The target is a YgiT-type zinc finger domain-containing protein from Methanomicrobia, possibly a single domain of the full protein.

Target sequence: MIVSKCAICGGKVEEREVSEEIRVGNDFVVVENVAAGVCVECGERYYPPGVVDRLRAIELRAMDQKKLKGLDIVGRAYKIRYNAPVLDISI

The binder is a 70-residue, three-helix minibinder.

Starting sequence: NLEEYYKEVDEIFDEAYEIVYELLGDEEEAEDIMNELYQQEYRLSKKFAGNLEELFEFLIKLIKKKIKEQ

In silico complex, binder last:
Amino acid sequence: MIVSKCAICGGKVEEREVSEEIRVGNDFVVVENVAAGVCVECGERYYPPGVVDRLRAIELRAMDQKKLKGLDIVGRAYKIRYNAPVLDISI
Amino acid sequence: NLEEYYKEVDEIFDEAYEIVYELLGDEEEAEDIMNELYQQEYRLSKKFAGNLEELFEFLIKLIKKKIKEQ
């Protein structure tokens, strides 16, 4: 079903659950627990056809801001321009 | 338009299928190759957003590589 050999580098492809981050305008939606093959050498991802269809559907629905209002908020995103005055960001 | 973009990506993969079928002359062999390429469809559609000609060229390179590996 999922390929076992990477089409890009020839490395081994292992089945994993991944997160797919989808940017829609100024919003980000994180789709967790996505079934995928991942090449252990180069990181290329392989999605079964059903996963492709669902990721596309999620992305298209996320374009409507009203449909995002029921989702959990899982984090913050911050923007800084490369040439802005330097911010001292400490952890 | 994102919906229209995905239709265009699908059309490019359909065209790729036809090329593989012409090269191999066998439906099962063409499906075997294309079923592997379809697994990259979503990620490739993001990588080549805005340049479907480059997507098509990349698919042809992958097809030639896969045929040689058989």
């Amino acid at each position: 079903m999922i390929v076992s050999k990477c089409a890009i580098c020839g490395g081994k492809v292992e089945e994993r659950e991944v997160s797919e981050e989808i940017r829609v305008g100024n919003d980000f939606v994180v789709v967790e627990n996505v079934a995928a093959g991942v090449c252990v050498e180069c990181g290329e991802r392989y999605y079964p056809p059903g996963v492709v269809d669902r990721l596309r559907a999620i992305e298209l629905r996320a374009m409507d801001q009203k449909k995002l209002k029921g989702l959990d908020i899982v984090g913050r995103a911050y923007k800084i321009r490369y040439n802005a005055p330097v911010l001292d960001i400490s952890i | 338009n994102l919906e229209e973009y995905y239709k265009e990506v699908d059309e490019i993969f359909d065209e790729a299928y036809e090329i593989v079928y012409e090269l191999l002359g066998d439906e099962e062999e063409a499906e075997d190759i294309m079923n592997e390429l379809y697994q990259q469809e979503y990620r490739l559609s993001k990588k080549f957003a805005g340049n479907l000609e480059e997507l098509f060229e990349f698919l042809i390179k992958l097809i030639k590589k896969k045929i040689k590996e058989q």

The target's site spans its N-terminal loop residues (Met1 to Cys9), strand residues Glu20, Ile22 and Glu44 to Tyr46, the adjoining Tyr47, and a helical face from Pro49 to Met63. All structures and effects on binding described here come from computer prediction, with no laboratory measurement. Each variant is compared with the baseline, the best design up to that point.

## Gln40Phe

Set against the baseline, the Gln40Phe variant is a weaker predicted binder. Gln40, on binder helix 2, rests against target Tyr46. Phenylalanine also reaches target Ile8 and Glu44, and binder Arg43 gains a salt bridge to Glu44. The added contacts do not explain the loss, though a rigid ring may fit awkwardly here.

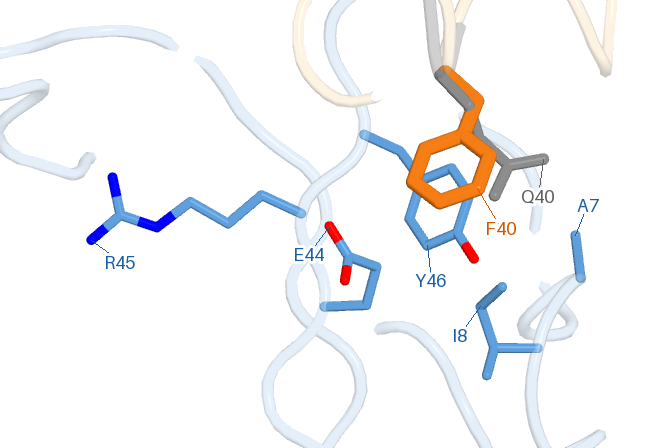
Gln40Phe beside target Ile8, Glu44 and Tyr46, with the old side chain gray, the new one orange and target residues blue. In every panel, a dashed line is a polar contact in that particular model; the discussion ignores those that don't recur across predictions.

## Glu3Tyr + Leu62Val

I'd call Glu3Tyr + Leu62Val a loss for predicted binding. On helix 1, tyrosine lies against target Leu60 as glutamate did. On helix 3, the shorter valine gives up leucine's light contact with target Ala7 and Ile8. Binder Lys65 loses its hydrogen bonds to their backbone, while binder Gln40 gains one to target Glu44. Helix 3 may be loosening, but neither mutation can be blamed alone.

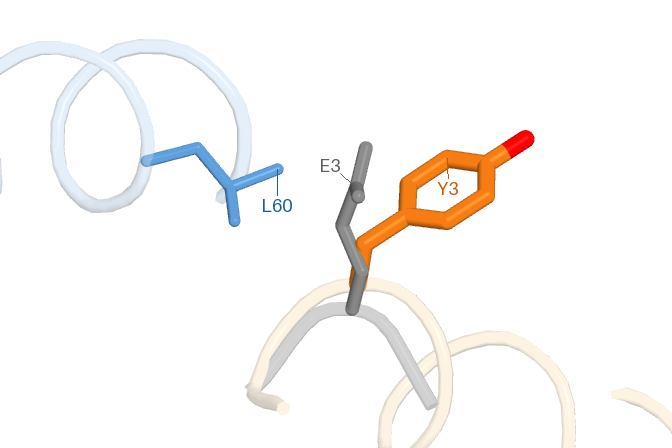
Glu3Tyr beside target Leu60.

## Gln39Leu

The sequence containing Gln39Leu is predicted to bind more loosely. Gln39, on binder helix 2, hydrogen-bonds to the backbone of target Met1 and Val3. Leucine packs against target Ile2, Val3 and Tyr46 and keeps the main-chain hydrogen bond to Tyr47, but its side chain cannot hydrogen-bond, which may be the cost on this baseline.

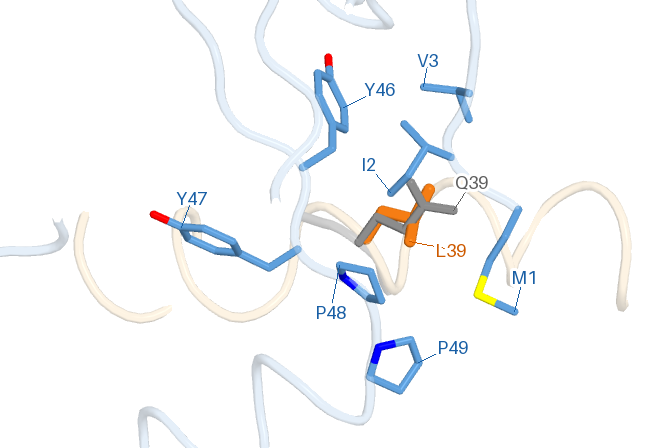
Gln39Leu among target Met1, Ile2, Val3, Tyr46 and Tyr47.

## Gln40Met

In silico, Gln40Met should raise affinity. Methionine keeps glutamine's contact with target Tyr46 and adds Ile8 and Glu44. Phenylalanine reached the same residues, so the advantage probably lies in a flexible, unbranched hydrophobic chain that adapts to the surface. This variant becomes the baseline.

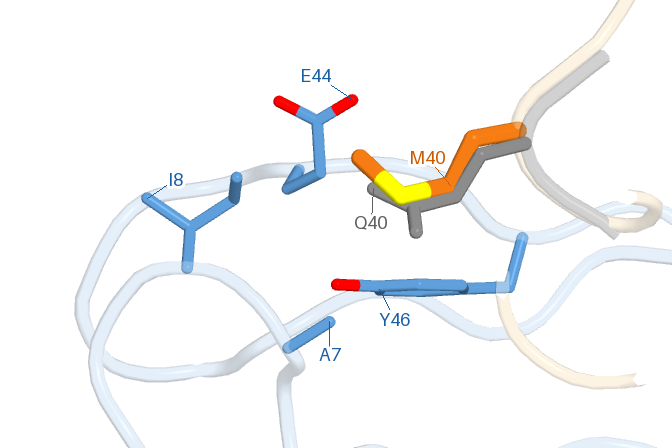
Gln40Met beside target Ala7, Ile8, Glu44 and Tyr46.

## Met40Val

If the binder acquires Met40Val, the complex is expected to be less stable. Valine still meets target Glu44 and Tyr46 but falls short of Ile8, and its beta-branched shape is less suited to a helix. New salt bridges from binder Arg43 and Lys47 to target Glu44 apparently do not compensate. Met40 stays.

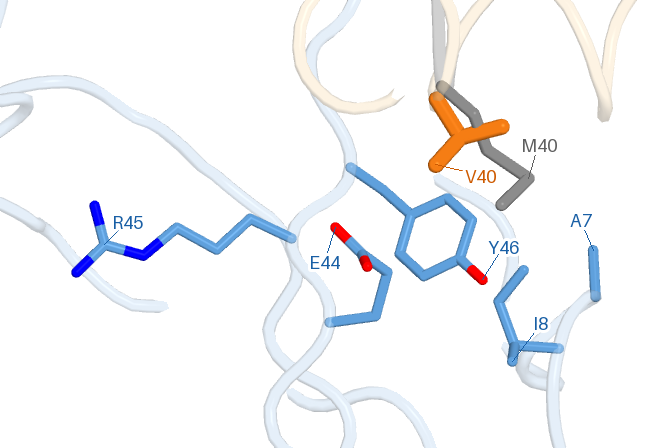
Met40Val beside target Ile8, Glu44 and Tyr46.

## Asp10Glu

The Asp10Glu variant is a far weaker predicted binder than the baseline. Either acid on helix 1 forms a salt bridge with target Arg56, but binder Tyr42 now loses its hydrogen bond to target Glu59. The extra methylene may shift Arg56 and disturb the packing nearby, although the contacts only partly account for so large a drop.

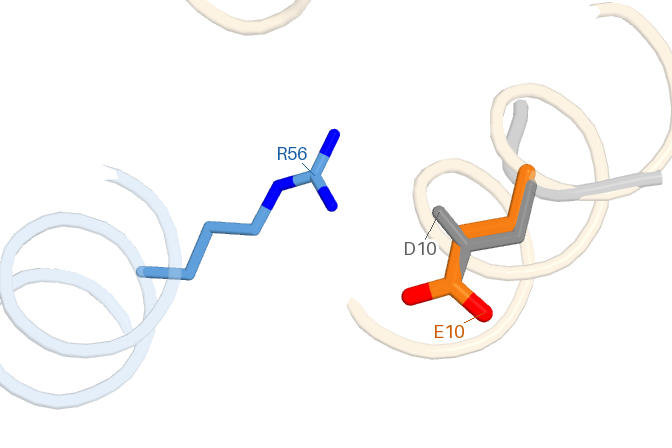
Asp10Glu beside target Arg56.

## Lys46Tyr

Lys46Tyr counts as a setback for predicted binding. Lys46, on binder helix 2, forms a salt bridge with target Glu59, whereas tyrosine only grazes target Arg23. Losing the charge pair is the likely cause.

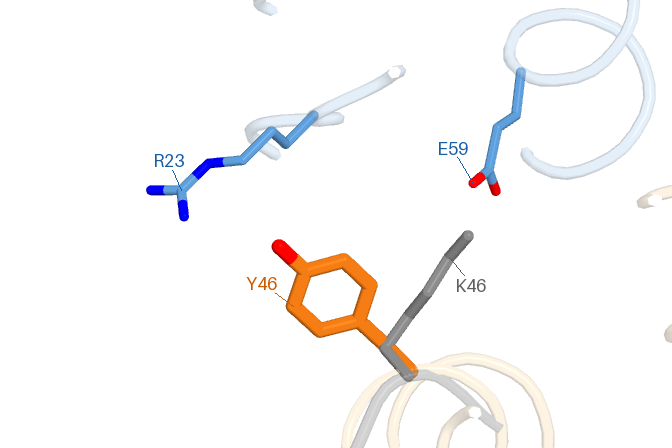
Lys46Tyr with target Arg23 and Glu59.

## Tyr42Trp + Arg43Pro

The sequence containing Tyr42Trp + Arg43Pro binds more tightly in the model. On helix 2, Tyr42 sits among target Glu20, Tyr47, Val52, Leu55 and Arg56 and hydrogen-bonds to Glu59. The larger tryptophan hydrogen-bonds to Glu20 instead, packs against Glu59 and extends to Ile22. Proline keeps arginine's contact with target Tyr47 while removing a positive charge close to target Arg45. Fuller packing and reduced repulsion are both plausible, and their shares cannot be separated. Both mutations enter the baseline.

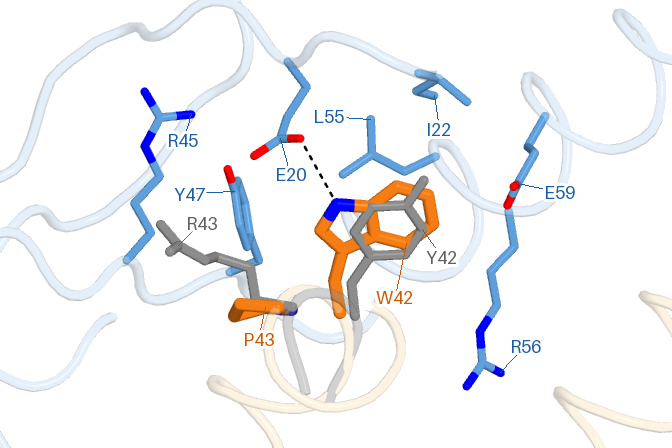
Tyr42Trp + Arg43Pro among target Glu20, Ile22, Arg45, Tyr47, Leu55, Arg56 and Glu59.

## Lys46Gln

By computation, Lys46Gln should lower affinity. Neutral glutamine only brushes target Glu59, where lysine forms a salt bridge. Together with the tyrosine result, this suggests that the positive charge matters, and Lys46 stays.

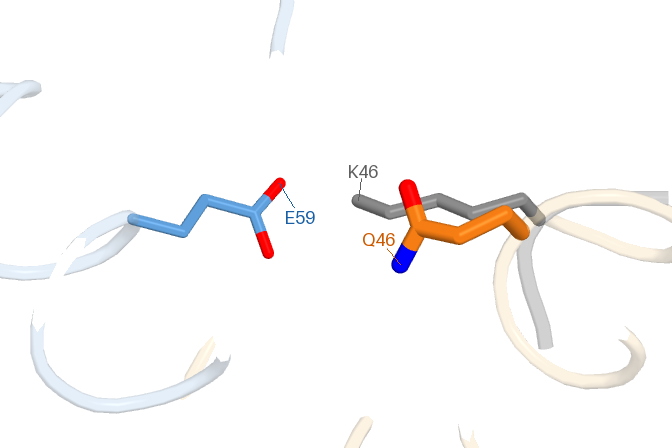
Lys46Gln beside target Glu59.

## Glu41Ala

With Glu41Ala in the binder, the complex is predicted to be more stable. Glu41, on helix 2, forms a salt bridge with target Arg56, while alanine makes only faint contact with Val52 and Arg56. Binder Tyr38 now packs against target Pro49 and hydrogen-bonds to Arg56, although binder Trp42 loses contact with Val52. The small, helix-friendly residue may make room for Tyr38, while binder Asp10 still supplies a counter-charge. Ala41 joins the baseline.

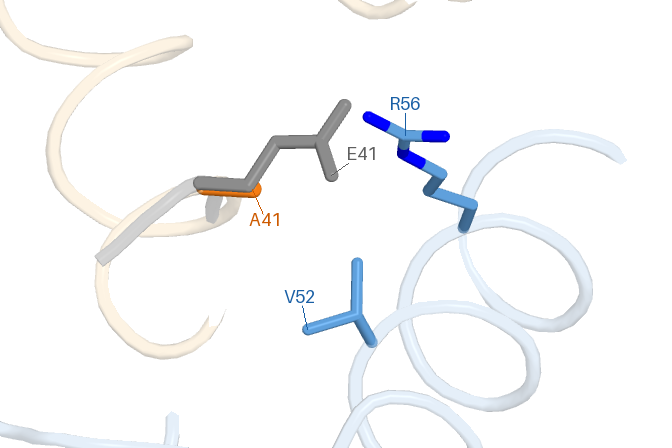
Glu41Ala beside target Val52 and Arg56.

## Gln39Leu on the Ala41 baseline

Against this baseline, the Gln39Leu variant is a roughly equivalent predicted binder. Leucine again forfeits the hydrogen bonds to the backbone of target Met1 and Val3, now resting on Met1 and Tyr46 and keeping the main-chain bond to Tyr47. The improved interface nearby may make the loss easier to absorb. Gln39 is retained.

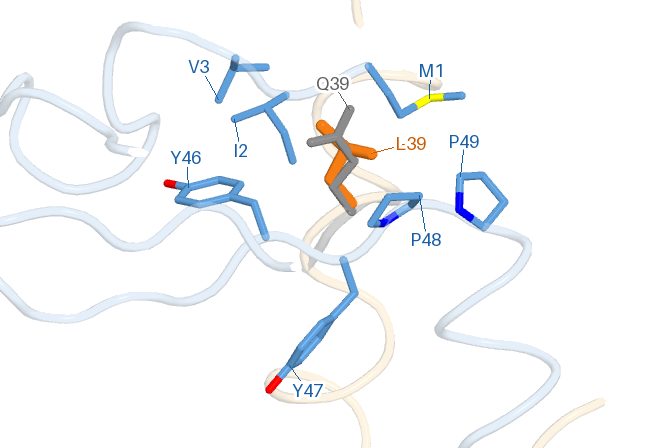
Gln39Leu beside target Met1, Val3, Tyr46 and Tyr47.

## Pro43Ser

I'd call Pro43Ser about neutral for predicted binding. Proline packs against target Tyr47, while serine only skims Glu44, Arg45 and Tyr47. The proline ring therefore seems dispensable, but with no gain the baseline is unchanged.

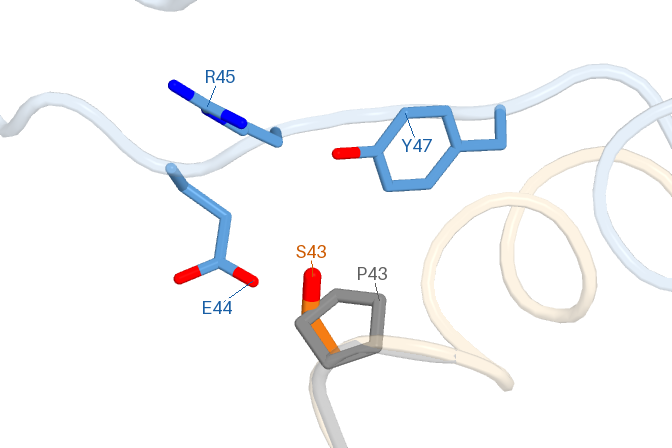
Pro43Ser beside target Glu44, Arg45 and Tyr47.

## Pro43Leu

The sequence containing Pro43Leu is modelled to bind about as tightly as the baseline. Leucine keeps the contact with target Tyr47 and adds Arg45, to no evident benefit. The position appears to accept quite different uncharged residues, and Pro43 stays.

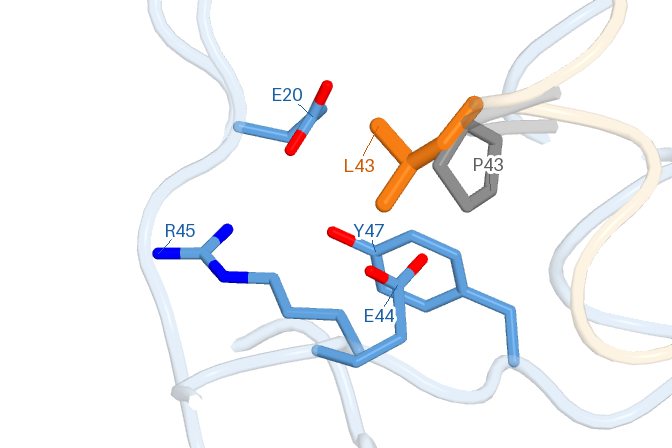
Pro43Leu beside target Arg45 and Tyr47.

## Trp42Arg

In silico, Trp42Arg should lower affinity sharply. Arginine forms salt bridges with target Glu20 and Glu59 and still touches Tyr47 and Leu55, but loses tryptophan's packing against Ile22 and Arg56. Charge pairs apparently cannot replace a broad aromatic ring in this partly hydrophobic pocket, so Trp42 stays.

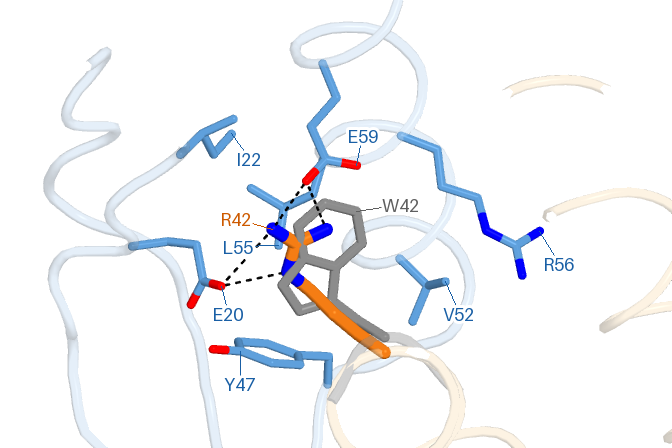
Trp42Arg among target Glu20, Ile22, Tyr47, Leu55, Arg56 and Glu59.

## Glu3Lys

If the binder acquires Glu3Lys, the complex is expected to be about as stable as before. Both side chains lie against target Leu60 from helix 1, probably through their aliphatic portions, so the charge seems unimportant. Glu3 is kept.

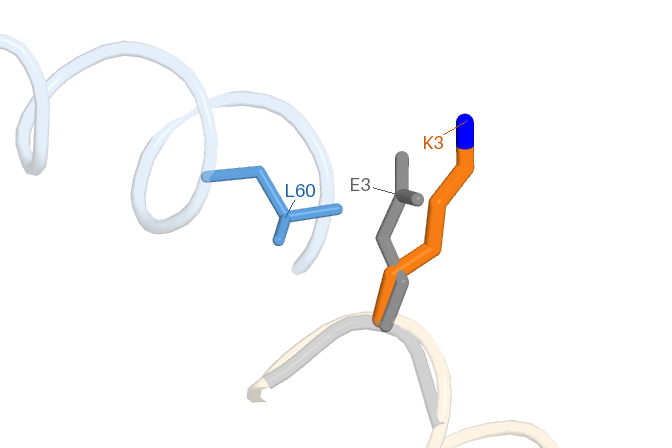
Glu3Lys beside target Leu60.

## Glu36Arg

The Glu36Arg variant is predicted to bind about as well as the baseline. Arginine on helix 2 rests against target Val3 just as glutamate does, and neither has a charged partner on the target. Glu36 is kept.

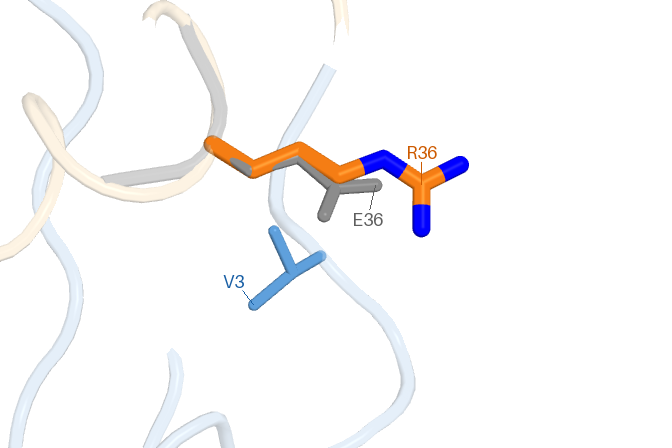
Glu36Arg beside target Val3.

## What the target wants

The best design carries Gln40Met + Glu41Ala + Tyr42Trp + Arg43Pro. It is predicted to bind far better than the starting design, with a confidently modelled interface.

Final sequence: NLEEYYKEVDEIFDEAYEIVYELLGDEEEAEDIMNELYQMAWPLSKKFAGNLEELFEFLIKLIKKKIKEQ

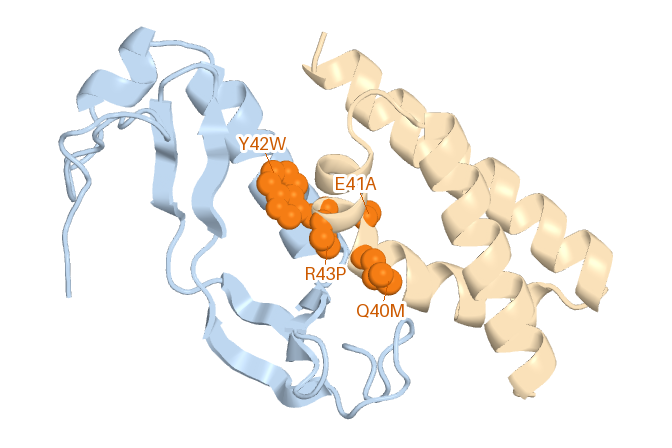
The final complex, with the target pale blue, the binder pale orange and side chains that differ from the start as orange spheres.

The predictions favor an interface centered on binder helix 2. Position 42 wants a large aromatic, with tryptophan fitting among target Ile22, Tyr47, Leu55 and Arg56. Position 40 wants a long, flexible hydrophobic chain that reaches target Ile8 and Tyr46. A small residue at 41 appears to let binder Tyr38 engage target Pro49 and Arg56.

Around this core, the predictions favor binder Asp10 opposite target Arg56 and binder Lys46 opposite target Glu59. Glutamine is the safer choice at binder position 39, though leucine is tolerated on the improved baseline. Binder positions 3 and 36 accept a charge reversal, and 43 accepts proline, serine or leucine.

In the binder, the predictions argue most strongly against arginine at 42 and glutamate at 10, and also against phenylalanine or valine at 40, a neutral residue at 46, and the pairing Glu3Tyr + Leu62Val. Extra contacts or salt bridges alone do not reliably improve predicted binding at this site.